# Side-chain changes in a nanobody designed against ClpS

The starting design was a nanobody (VHH) modelled against a helical face of the bacterial ATP-dependent Clp protease adaptor ClpS. All structures and binding effects here were computed, and none was measured in an experiment.

Target sequence: MAAVSLHRASSAGRPETIDSSRRDFGWRTILFNCDCHSFQQVAFQLVKAIRCDFQRGLALANVVHLTGSATVFKGSRERCEAVSEVLGAIGLRVTVDQ

Starting nanobody: QVQLVESGGGLVQAGGSLRLSCTASGYTFSILYLAWYRQAPGKERELVAAILSDGLANYADSVKGRFTISRDNTKNTVSLQMDSLKPEDTAVYYCNALLYDSSTGRQYSFWGQGTQVTVSS

Residues are numbered sequentially along each chain, without an antibody numbering scheme.

The nanobody's CDR1 lay along the target helix running from Phe54 to Thr67, with its Ser30 hydrogen-bonded to target Gln55 and its Leu32 and Tyr33 against the helix surface. CDR2 supplied Leu52, Asn58 and a salt bridge from Asp54 to target Arg56. From CDR3, Leu98 and Gln107 met target Asn62, while Tyr100 covered target Gln55 and Leu58. Framework Leu47 reached target Leu66 and Thr67.

Each trial made one change to the current lead, the best design up to that point.

## CDR2 beside target Arg56

The first trial, L56D, came out ahead in the prediction. The nanobody's Leu56 had only grazed target Arg56, Leu60 and Thr71, whereas aspartate formed a salt bridge with Arg56. Pairing charges probably made better use of this position, even though framework Leu47 lost touch with target Thr67. This variant became the current lead.

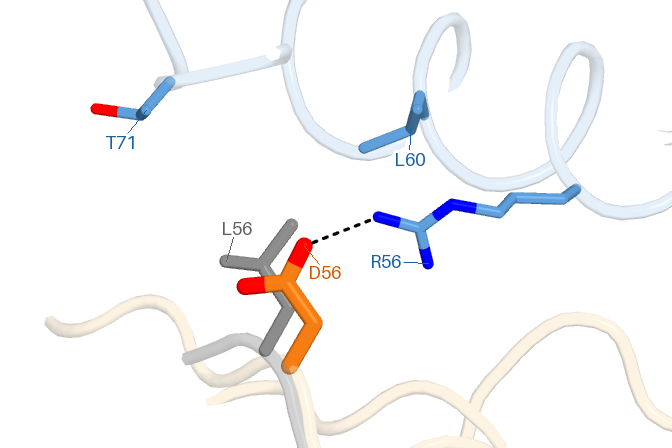
L56D near target Arg56, Leu60 and Thr71, with the old side chain in gray, the new one in orange and target residues in blue. Throughout, dashed lines are the polar contacts of just the one model drawn; the text follows the consensus of the predictions, so the two can differ.

## CDR3 and CDR1 along the helix

L98Y was predicted to be severely damaging. Leu98 in CDR3 had rested against target Asn62, and with tyrosine there the complex could not be modelled reliably. A large, rigid ring may not have fitted the space.

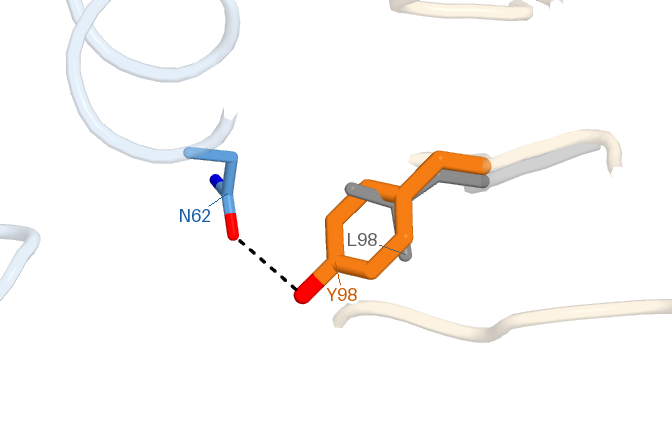
L98Y beside target Asn62.

At the same position, L98Q came out behind in the prediction. Glutamine only brushed target Asn62. The nanobody's Tyr33 also shifted its contact from target Val63 to Asn62, and its Gln107 lost contact with target Leu58. Although asparagine is polar, leucine's compact nonpolar shape seemed to suit it better than another amide did.

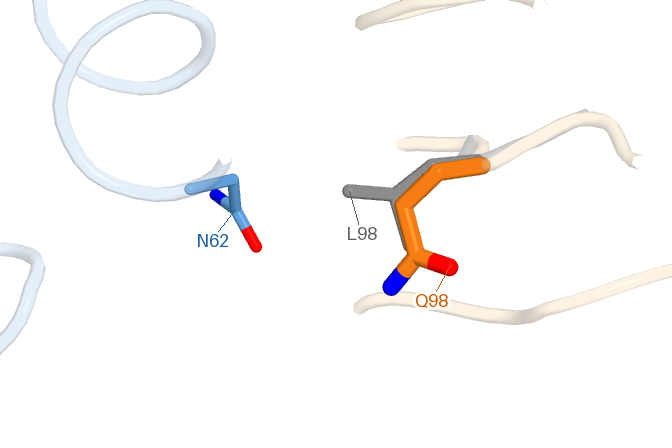
L98Q beside target Asn62.

S30Q, in CDR1, was predicted to be neutral. Glutamine kept serine's hydrogen bond to target Gln55 and also lay against that residue. The extra contact brought no evident gain, so the current lead kept Ser30.

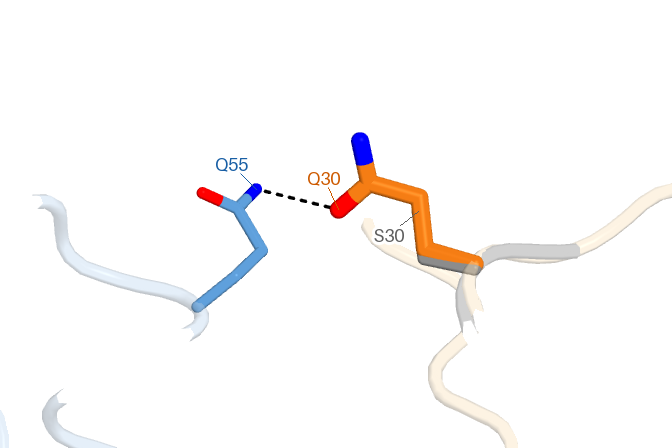
S30Q next to target Gln55.

With Y100W, predicted binding was essentially unchanged. Tyr100 in the current lead covered target Phe54 and Leu58. Tryptophan covered both and Gln55 as well, while the nanobody's Gln107 lost its contact with Leu58. This patch apparently accepted either aromatic ring, and tyrosine stayed.

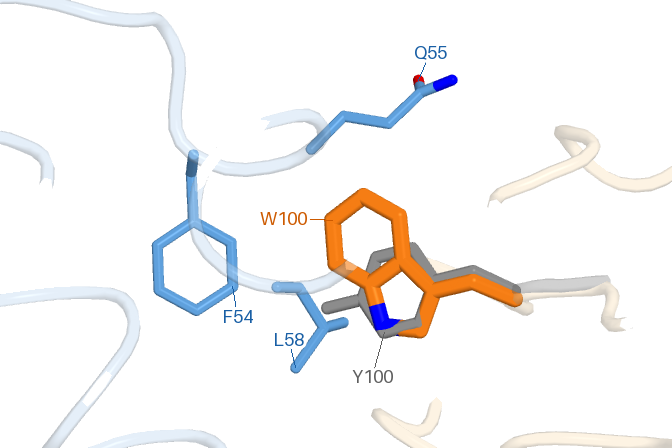
Y100W with target Phe54, Gln55 and Leu58.

Y33H was predicted to be strongly deleterious. Tyr33 had leaned on target Val63 and Leu66, and the histidine variant had no dependable binding position. The more polar imidazole ring was plausibly a poor partner for those aliphatic side chains.

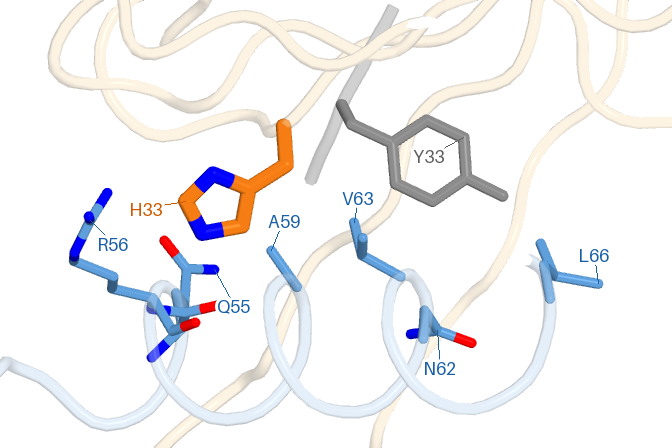
Y33H along the target helix, including Ala59, Asn62, Val63 and Leu66.

G105T was predicted to be tolerated, with no advantage. Glycine and threonine alike made only a glancing contact with target Gln40. This part of CDR3 seemed too peripheral for a small side chain to matter, and glycine was retained.

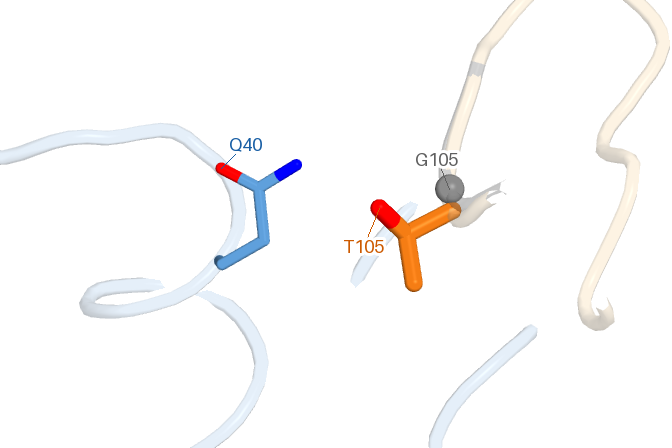
G105T near target Gln40.

Back in CDR1, S30L was predicted to bind worse. Leucine lay against target Gln55 but could not make serine's hydrogen bond. A purely nonpolar side chain may have been a poor match for the surroundings of that amide.

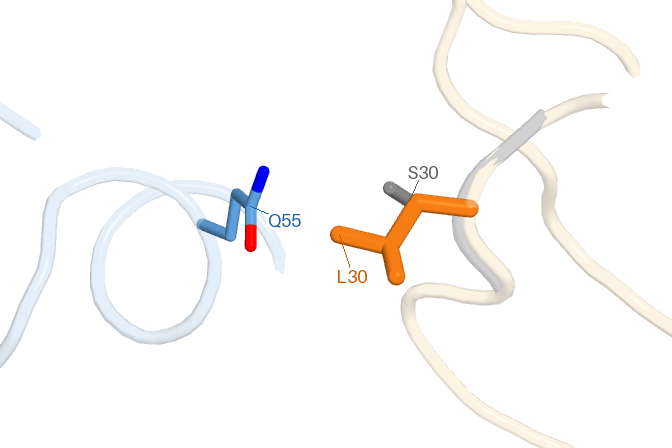
S30L next to target Gln55.

## The surface around target Ala59

L52E came out far behind in the prediction. Leu52 of CDR2 had nestled against target Arg56, Ala59 and Leu60, and no convincing arrangement emerged with glutamate. Despite the nearby arginine, a carboxylate would probably have had to shed water against a largely nonpolar surface.

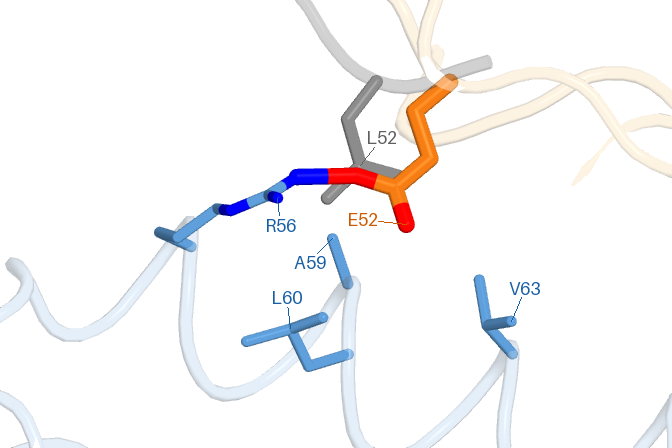
L52E with target Arg56, Ala59, Leu60 and Val63.

L32M was predicted to bind much worse. Leu32 of CDR1 had fitted against target Gln55, Leu58 and Ala59, while the methionine variant could not be placed with confidence. Since methionine is also hydrophobic, leucine's branched shape may have mattered.

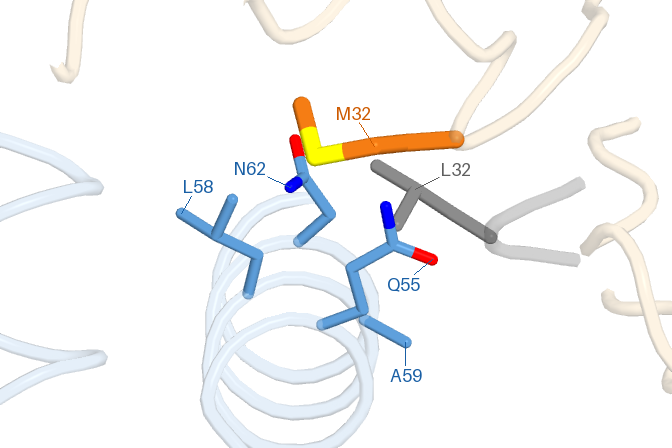
L32M facing target Gln55, Leu58, Ala59 and Asn62.

An aromatic change there, L32F, was predicted to be highly damaging. Phenylalanine still touched target Gln55, Leu58 and Ala59. Elsewhere, the nanobody's Asp54 gained packing against target Arg56, and its Gln107 lost contact with target Leu58. These small shifts did not explain so large a drop.

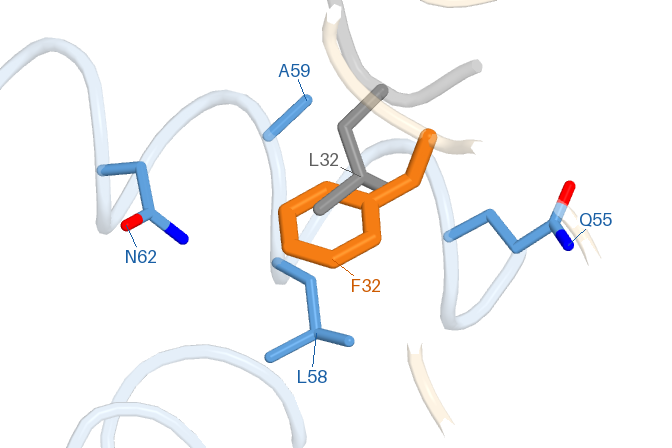
L32F facing target Gln55, Leu58, Ala59 and Asn62.

For L52Q, the prediction was much worse binding. Leucine's fit against target Arg56, Ala59 and Leu60 gave way to an uncertain model of the complex. Glutamine resembles glutamate without the charge, so the shared problem was probably polarity or the loss of leucine's shape.

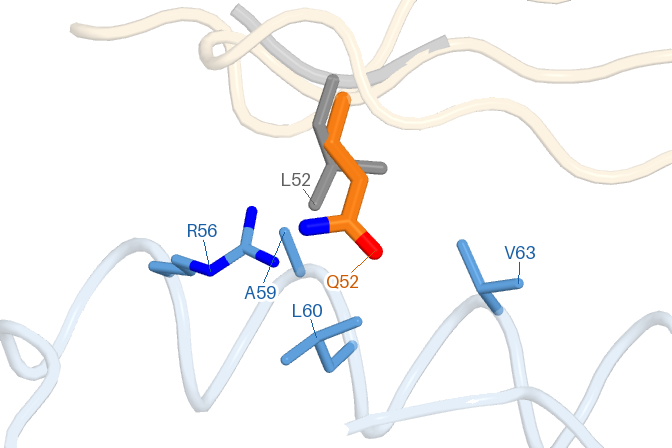
L52Q laid onto the earlier design's pose, with target Arg56, Ala59, Leu60 and Val63.

L32Y fell far behind the current lead in the prediction. Where leucine had met target Gln55, Leu58 and Ala59, tyrosine yielded no trustworthy complex. Together with methionine and phenylalanine, this suggested a site with little room for longer side chains.

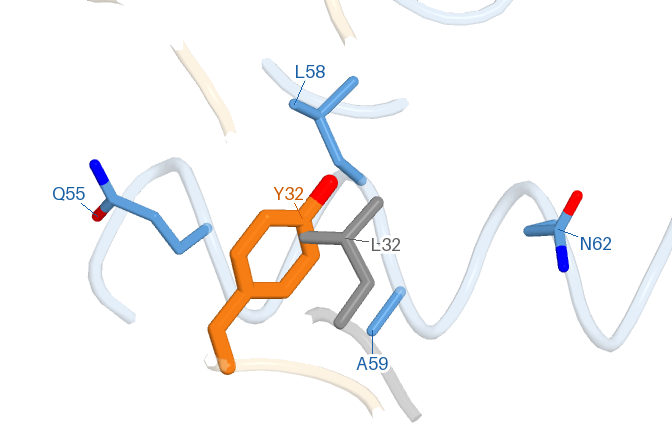
L32Y facing target Gln55, Leu58, Ala59 and Asn62.

## Around target Val63, Asn62 and Gln55

N58H, in CDR2, was predicted to be beneficial. Histidine sat against target Val63 just as asparagine had, and the nanobody's Asp56 gained packing against target Arg56. The ring may have covered the valine better or helped settle the loop, though the contacts could not distinguish these explanations. The variant became the current lead, carrying Asp56 and His58.

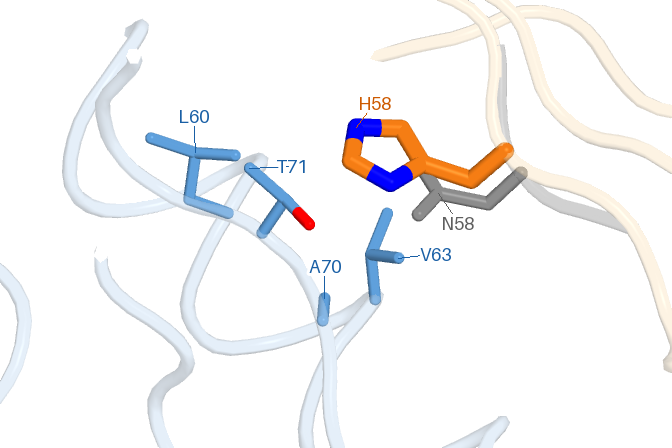
N58H near target Leu60, Val63, Ala70 and Thr71.

L98F was predicted to be deleterious. Phenylalanine kept leucine's contact with target Asn62, so no lost partner accounted for the result. With tyrosine and glutamine also behind, this position seemed to favor moderate size and aliphatic character together.

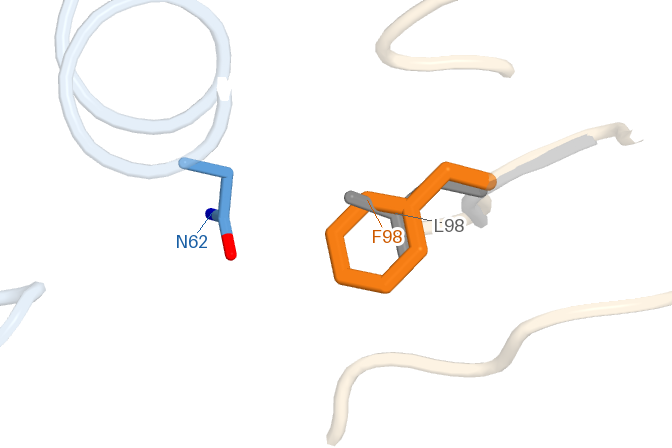
L98F beside target Asn62.

S30T came out level with the current lead in the prediction and was not kept. Threonine touched target Gln55 without serine's hydrogen bond, and the nanobody's Tyr100 lost contact with Gln55. That hydrogen bond therefore looked dispensable. Polarity may have mattered more, since serine, glutamine and threonine all fared better than leucine.

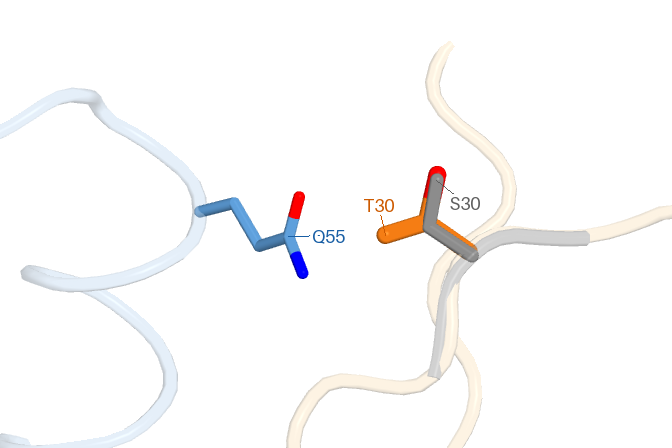
S30T next to target Gln55.

The change Y33L was predicted to be advantageous. Tyrosine had contacted target Val63 and Leu66, whereas leucine kept Val63 and met Ala59 in place of Leu66. A branched aliphatic side chain probably fitted well between alanine and valine. Given the histidine result, nonpolar character seemed more useful here than a ring. Leu33 joined Asp56 and His58 in the current lead.

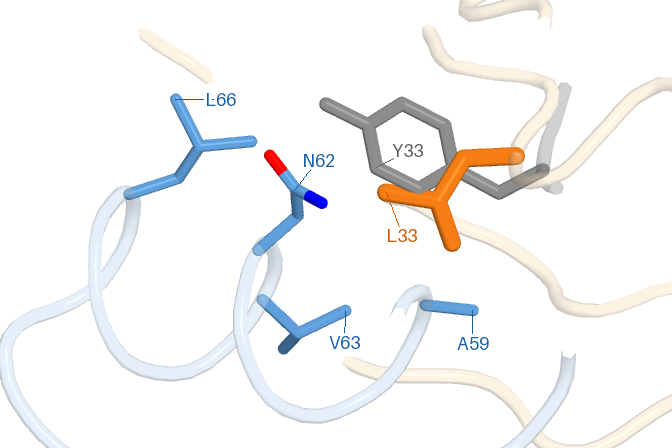
Y33L with target Ala59, Asn62, Val63 and Leu66.

L32R was predicted to bind far worse. Leu32 in this lead rested against target Gln55 and Leu58, and arginine left the binding arrangement unresolved. Like the other replacements here, it was longer than leucine, and it also brought a charge up against a partly nonpolar surface.

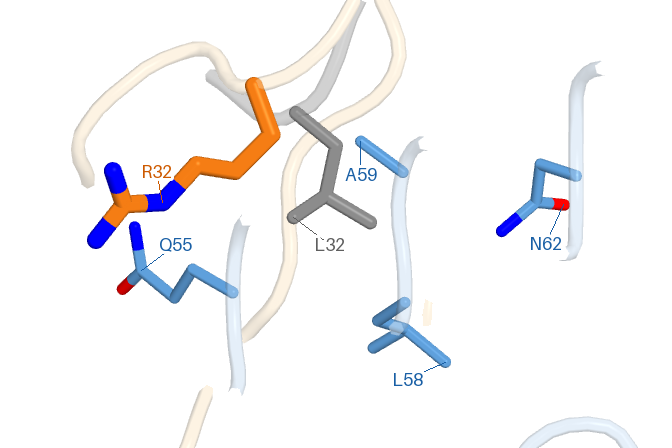
L32R laid onto the earlier design's pose, with target Gln55, Leu58, Ala59 and Asn62.

## The resulting interface

The best design combined L56D, N58H and Y33L. It was predicted to bind far better than the starting nanobody, and its interface was modelled with confidence.

Final nanobody: QVQLVESGGGLVQAGGSLRLSCTASGYTFSILLLAWYRQAPGKERELVAAILSDGDAHYADSVKGRFTISRDNTKNTVSLQMDSLKPEDTAVYYCNALLYDSSTGRQYSFWGQGTQVTVSS

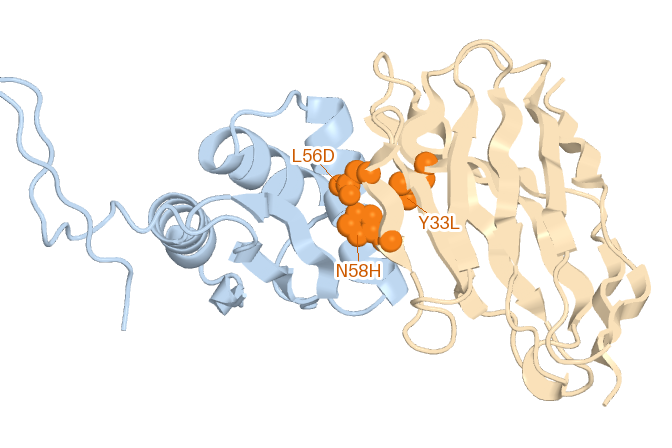
The final complex, with the target in pale blue, the nanobody in pale orange and the side chains that differ from the start as orange spheres.

The predictions favored a nonpolar center, with nanobody leucines at 32, 33 and 52 covering target Leu58, Ala59, Leu60 and Val63, and another at 98 against target Asn62. Beside that center, they favored aspartate at nanobody position 56, joining Asp54 in pairing with target Arg56, and histidine over asparagine at 58, against target Val63.

Other nanobody positions were more forgiving. Position 100 accepted tyrosine or tryptophan over target Phe54 and Leu58, and 105 accepted glycine or threonine. Position 30 did best with a polar side chain beside target Gln55. Gln107 hydrogen-bonded to target Asn62 but was never varied.

In the nanobody, the predictions argued against longer side chains at 32, histidine at 33, polar or acidic replacements at 52, aromatic rings or glutamine at 98, and leucine at 30. Overall, they favored compact aliphatic side chains on the helix face, with negative charge placed where it could reach target Arg56 without displacing those leucines.